User: How can a nanobody grip a site made of β-strands and loops, where backbone hydrogen bonding groups lie among greasy and charged side chains? The target is an SHSP domain-containing protein from the TACK group of archaea.

Target sequence: MVDQIKLSMDIPGVEKKNLELKVSEKTVIVRASAVIGKRNVHYYRRIDLPVEIDPDSVKARLTAGVLEITARIKPRGFREVTVE

Starting nanobody: QVQLVESGGGLVQAGGSLRLSCAASGSISSQSDMGWYRQAPGKQRELVAVIDSRGGIIYADSVEGRSTISSDNAKNTVYLQLSSLKPEDTAVYYCNANHTRRGGFYFEINYWGQGTQVTVSS

Computed backbone of the complex, before any changes:
Amino acid sequence: MVDQIKLSMDIPGVEKKNLELKVSEKTVIVRASAVIGKRNVHYYRRIDLPVEIDPDSVKARLTAGVLEITARIKPRGFREVTVE
Amino acid sequence: QVQLVESGGGLVQAGGSLRLSCAASGSISSQSDMGWYRQAPGKQRELVAVIDSRGGIIYADSVEGRSTISSDNAKNTVYLQLSSLKPEDTAVYYCNANHTRRGGFYFEINYWGQGTQVTVSS
Repeated sequence: MVDQIKLSMDIPGVEKKNLELKVSEKTVIVRASAVIGKRNVHYYRRIDLPVEIDPDSVKARLTAGVLEITARIKPRGFREVTVE
Repeated sequence: QVQLVESGGGLVQAGGSLRLSCAASGSISSQSDMGWYRQAPGKQRELVAVIDSRGGIIYADSVEGRSTISSDNAKNTVYLQLSSLKPEDTAVYYCNANHTRRGGFYFEINYWGQGTQVTVSS
């Protein structure tokens, strides 16, 4: 079992091809677009995370206009150090 | 960030009892739910018990009446008392802390312990 964070946000009308996600240890950037009715809607969000994550662990799923992002929380532990 | 350390597992005969402890280090939000899950070999992880930040408690059907979850906020520790143990209770027991935040976004943060083995012999 692994410590993780899940983030959910509504982006109605967005298809996967019009969704761009960029991540760092502390930030998620969402850029997306959709047509709702006759209007072009653009989504841009910069999200400061409450915990540091492993960017290589990020997974994203878009279902019924809800973007769900999960990531492993960066572990904080002790390591044994050899004294020379 | 938060680390969870379980203790109190071991080998016990059927009908016996064990008390599992989960000590939390780091900053746990007072809005966190704390709980216990277990996973037996070849099976999916299942809920055992959860105590929410308001003291509400949920037990899985399989342990209701045979388990008690409690917390000691002064020690940042959650306990699971297991009694009338059966061989089917044999599993690794994991402590969990779940914190959710609402606003413009929904965040759900889960922390897990390393697990403590409980083995019930017949």

Model: The starting design runs its CDR3 along a target strand. Binder residues 106, 108 and 110 form backbone hydrogen bonds with target Ser8, Lys6 and Gln4, while binder Phe105, Phe107, Ile109 and Tyr111 lie against mostly hydrophobic residues. All structures and effects here are computed predictions, not measurements. Numbering is sequential along each chain, with no antibody scheme.

User: Substitutions are all in the binder, each design being compared with the best so far. How does predicted affinity change with Asp52Thr + Tyr106Ile?

Model: Predicted affinity rises, and this becomes the best design so far. Ile106 loses the tyrosine's packing against target Ser8 but keeps the backbone hydrogen bond, perhaps helped by isoleucine's preference for strands. Position 52, in CDR2, has no steady target contact before or after. Neither substitution can be credited alone.

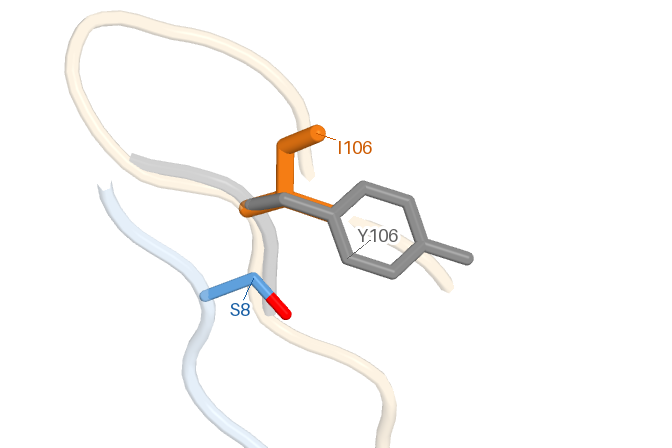
Tyr106Ile beside target Ser8, with the old side chain gray, the new one orange and target residues blue. Here and below, any dashes link polar atoms that lie close in one sampled model; a bond that most other predictions lack is treated as absent in the text.

User: What is the expected effect of Phe105Tyr + Phe107Trp?

Model: Binding is expected to stay about the same, so neither is kept. Tyr105 still touches target Leu7, Met9 and Ile47 but loses Arg45. Trp107 retains target Ile5, Leu7 and Pro50 but loses Ile47. Elsewhere, binder Gln1 picks up target Arg76.

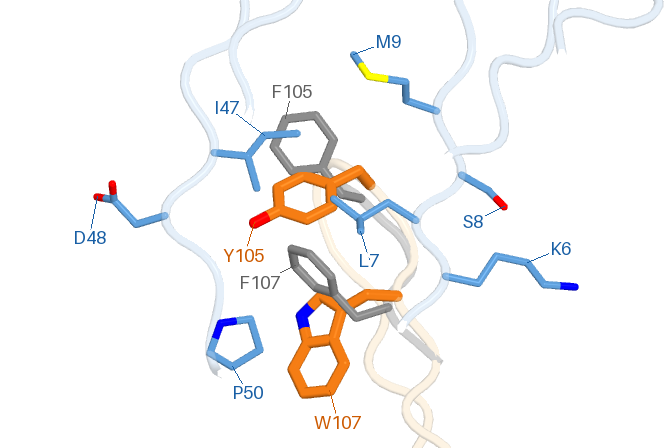
Phe105Tyr + Phe107Trp with target Leu7, Met9, Ile47 and Pro50.

User: Does Gly26Leu + Phe107Gly cost anything in binding?

Model: Yes, a great deal of predicted binding is lost, and no reliable pose emerges. Gly26, in CDR1, has no steady target contact, whereas Phe107 rests on target Ile5, Leu7, Ile47 and Pro50. Stripping the ring from that hydrophobic patch is the likelier cause, though the substitutions are not separated.

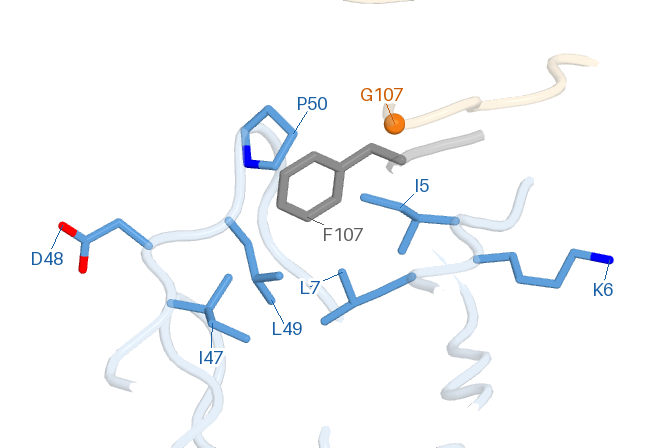
Phe107Gly laid onto the earlier pose, with target Ile5, Leu7, Ile47 and Pro50.

User: Which way does binding move with Phe105Asp + Phe107Trp?

Model: Downward, in the prediction. Asp105 only grazes target Ser8, Met9, Arg45 and Ile47, and no longer reaches Leu7. Trp107 again loses Ile47, and binder Gln1 again meets target Arg76. Since the same tryptophan holds level alongside Tyr105, the aspartate seems a poorer match for this largely greasy surface.

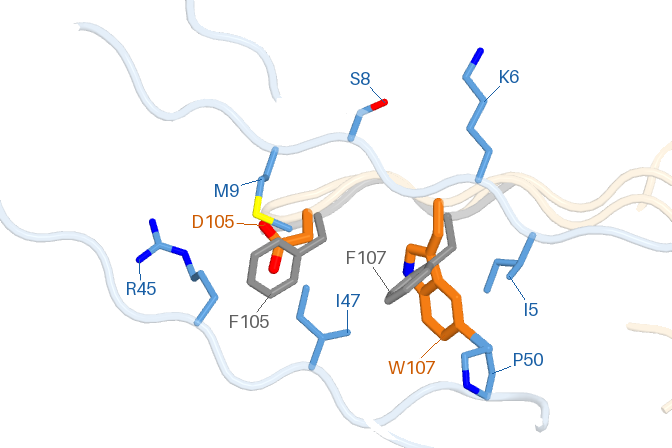
Phe105Asp + Phe107Trp with target Ile5, Met9, Arg45, Ile47 and Pro50.

User: What happens to affinity with Asn110Thr + Tyr111Thr?

Model: Predicted affinity falls. Thr110 preserves the backbone hydrogen bond with target Gln4. Tyr111 spans target Asp3 and Ile73, but the shorter threonine reaches only Asp3. Losing that hydrophobic contact is a plausible reason, although position 110 may contribute.

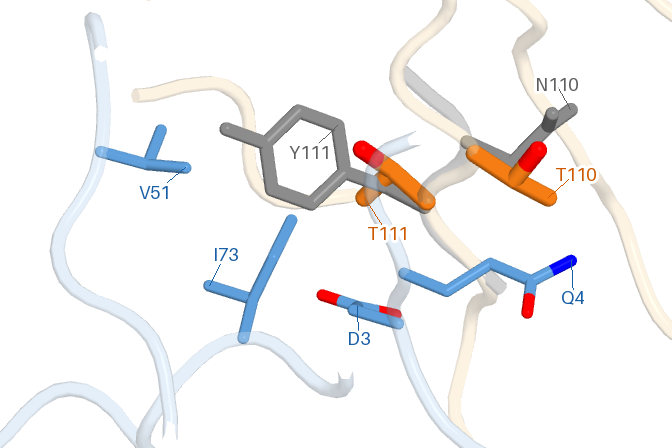
Asn110Thr + Tyr111Thr with target Asp3, Gln4 and Ile73.

User: What should I expect from Phe107Glu + Asn110Arg?

Model: The pair is expected to diminish binding sharply, leaving no trustworthy pose. In the earlier arrangement, Glu107 would bring a carboxylate against target Ile5, Leu7 and Ile47, where nothing would repay its loss of water. That probably dominates, but an effect of Arg110, at the position paired with target Gln4, cannot be excluded.

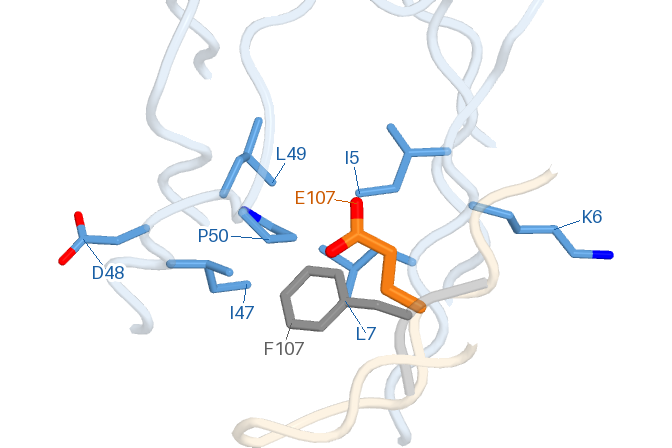
Phe107Glu laid onto the earlier pose, with target Ile5, Leu7, Ile47 and Pro50.

User: Is there a binding cost to Ile106Pro?

Model: No, predicted binding roughly holds, though Ile106 stays. Proline has no backbone NH, and the hydrogen bond with target Ser8 disappears, leaving only light contact with Lys6, Leu7 and Ser8. Binder Gln1 gains contact with target Arg76. This end of the strand pairing appears forgiving.

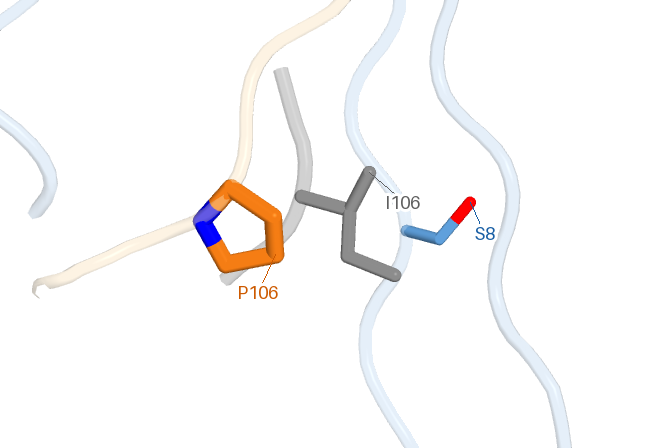
Ile106Pro beside target Ser8.

User: In which direction does Arg101Leu + Phe107Trp take binding?

Model: Predicted binding goes down. Arg101 only brushes target Pro50, and Leu101 has no steady contact. Trp107 keeps all of the phenylalanine's partners this time and adds target Leu49. The contacts do not explain the decline; touching more residues need not mean fitting better.

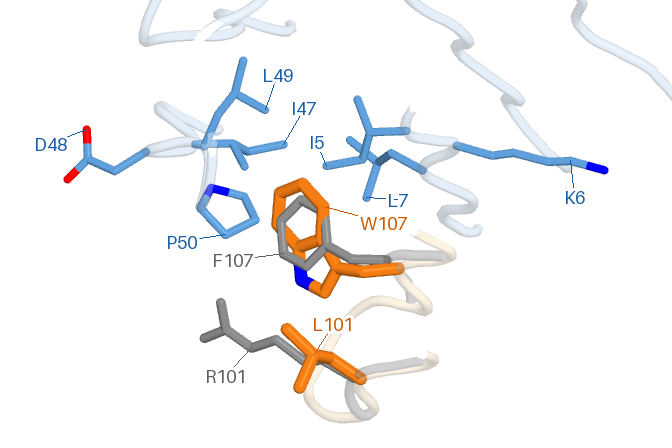
Arg101Leu + Phe107Trp with target Ile5, Leu7, Ile47, Leu49 and Pro50.

User: How does affinity respond to Gly104Arg + Ile106Lys?

Model: Predicted affinity rises, making this the best design so far. Lys106 keeps the backbone hydrogen bond with target Ser8. Gly104 has no steady contact, while Arg104 sits near target Arg45, where like charges would ordinarily repel. These contacts do not account for the gain, which belongs to the pair.

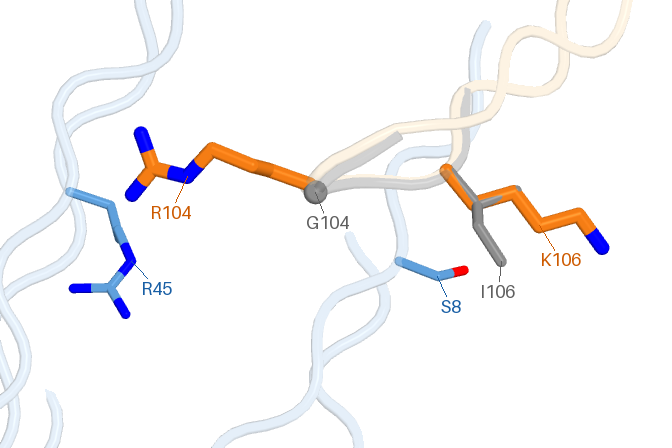
Gly104Arg + Ile106Lys with target Ser8 and Arg45.

User: What is the expected effect of Phe107Trp alone?

Model: It is expected to diminish binding. The indole stays on target Ile5, Leu7 and Pro50 but loses Ile47. Because an earlier design with Trp107 keeps Ile47 and still declines, that contact may not be the whole reason. The larger ring may simply suit the patch less well.

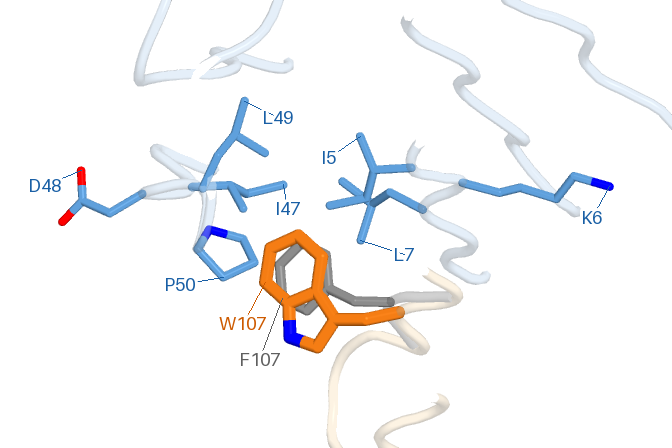
Phe107Trp with target Ile5, Leu7, Ile47 and Pro50.

User: Do we give up any binding with Phe107Ile + Asn110Asp?

Model: No, predicted binding holds about level, and the pair is not kept. Ile107 packs against target Ile5 only, and binder Phe105 loses target Arg45. Asp110 maintains the backbone bond with target Gln4. A smaller hydrophobic residue may be enough at 107, unless Asp110 is offsetting a loss.

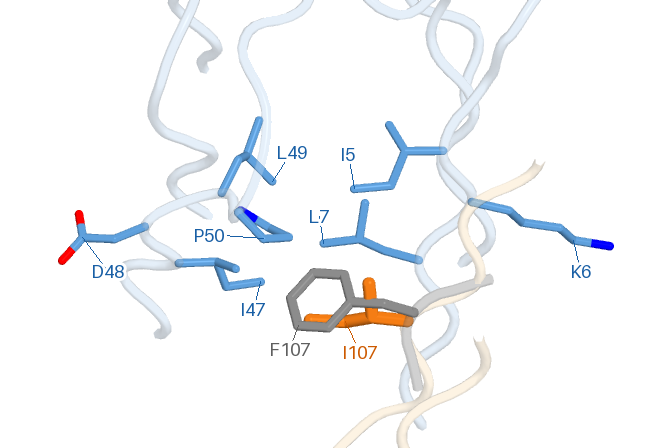
Phe107Ile with target Ile5, Leu7, Ile47 and Pro50.

User: Where does binding go with Asn110Glu?

Model: It stays essentially flat in the prediction, so Asn110 remains. Glu110 keeps the backbone bond with target Gln4 and adds another hydrogen bond to it, while binder Glu108 gains packing against target Lys6. The extra hydrogen bond may do little more than replace one with water.

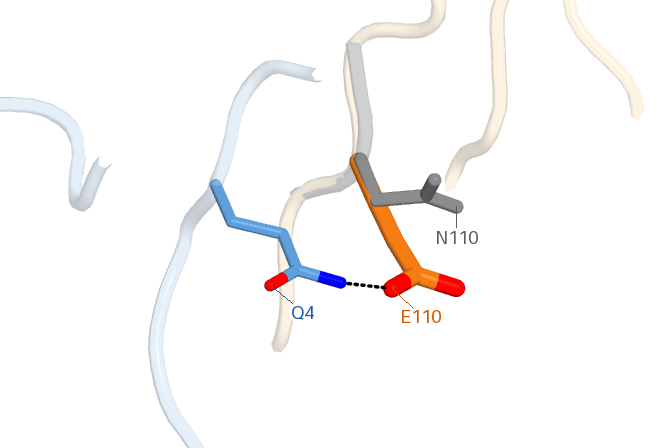
Asn110Glu beside target Gln4.

User: What change in affinity comes with Phe105Pro?

Model: Predicted affinity rises, and this is now the best design so far. Pro105 retains target Leu7 and Ile47 while giving up Met9 and Arg45, so the gain comes despite less contact. Proline may steady the loop beside the paired strand while still offering a nonpolar surface.

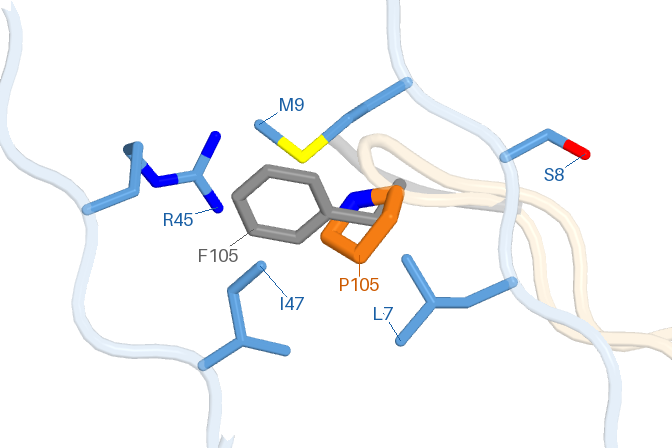
Phe105Pro with target Leu7, Met9, Arg45 and Ile47.

User: What is His99Leu + Lys106Ile expected to do?

Model: It is expected to have little effect, and is not carried forward. Neither residue at 99 touches the target steadily, and Ile106 makes the same backbone bond with target Ser8 as lysine does.

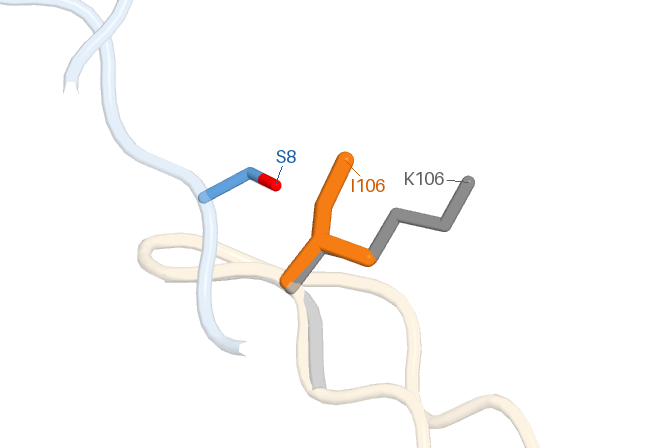
Lys106Ile beside target Ser8.

User: Does Thr100Ile + Lys106Ile cost any binding?

Model: No, predicted binding holds, and the best design so far is unchanged. Position 100 has no steady contact either way, the bond with target Ser8 persists, and binder Ile109 picks up target Pro50. Two level results with Ile106 suggest that the lysine's charge is dispensable here.

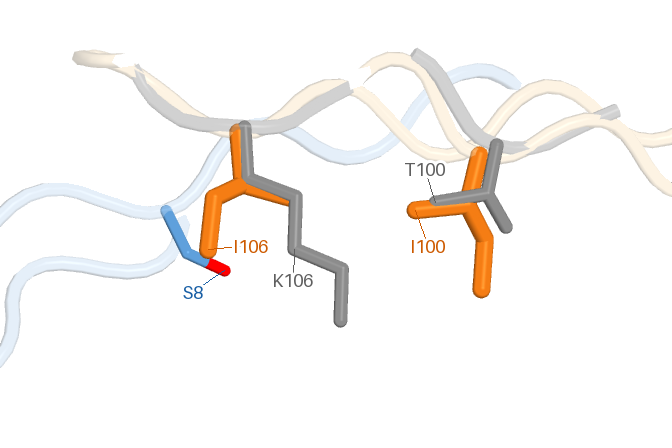
Thr100Ile + Lys106Ile with target Ser8.

User: Which way does binding move with Pro105Asp + Tyr111Asn?

Model: Steeply downward, as modelled. Asp105 stays against target Leu7 and Ile47 and forms a salt bridge with target Arg45. Asn111 still touches target Asp3 and gains a hydrogen bond to it, but loses Ile73. The new polar bonds apparently cannot make up for removing proline's constraint and two nonpolar surfaces, though each substitution's share is unknown.

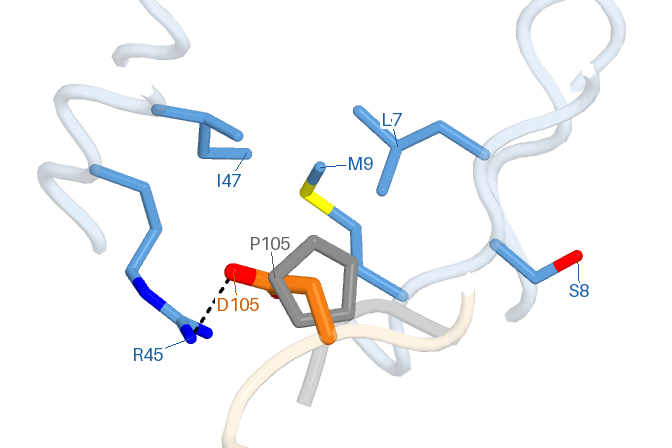
Pro105Asp with target Leu7, Arg45 and Ile47.

User: Which design is best overall, and what does this target want?

Model: The best carries Asp52Thr + Gly104Arg + Phe105Pro + Tyr106Lys. It is predicted to bind far better than the start, with a confidently modelled interface.

Final nanobody: QVQLVESGGGLVQAGGSLRLSCAASGSISSQSDMGWYRQAPGKQRELVAVITSRGGIIYADSVEGRSTISSDNAKNTVYLQLSSLKPEDTAVYYCNANHTRRGRPKFEINYWGQGTQVTVSS

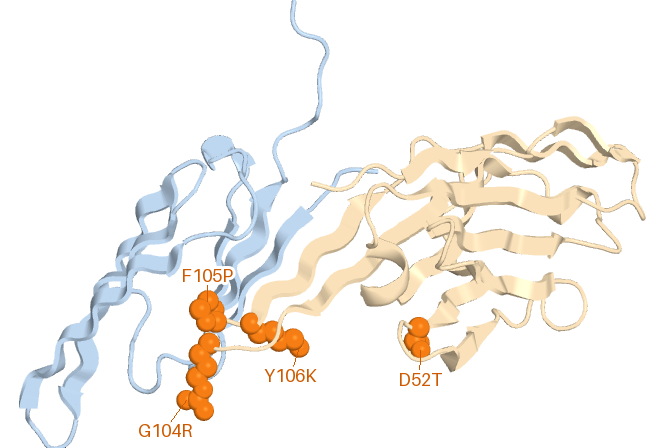
The whole final complex, with the target pale blue, the binder pale orange and side chains that differ from the start as orange spheres.

The predictions favor a CDR3 that pairs its backbone with target Gln4, Lys6 and Ser8 and lays nonpolar side chains alongside. Binder Phe107 covers target Ile5, Leu7, Ile47 and Pro50, flanked by Pro105 on Leu7 and Ile47 and by Ile109 on Ile5. Binder Tyr111 reaches target Asp3 and Ile73. Binder Arg104 makes a backbone hydrogen bond to target Arg45, and framework Arg45, Tyr94 and Trp112 gather around target Met1, though those framework positions are untested.

The favored choices are proline at 105, a phenylalanine-sized hydrophobic residue at 107 and tyrosine at 111, with more freedom at 106 and 110. Tryptophan at 107 is disfavored on its own. On the evidence of paired substitutions, the predictions also argue against glycine or glutamate at 107, aspartate at 105 and small polar residues at 111, even where these add a salt bridge or hydrogen bond.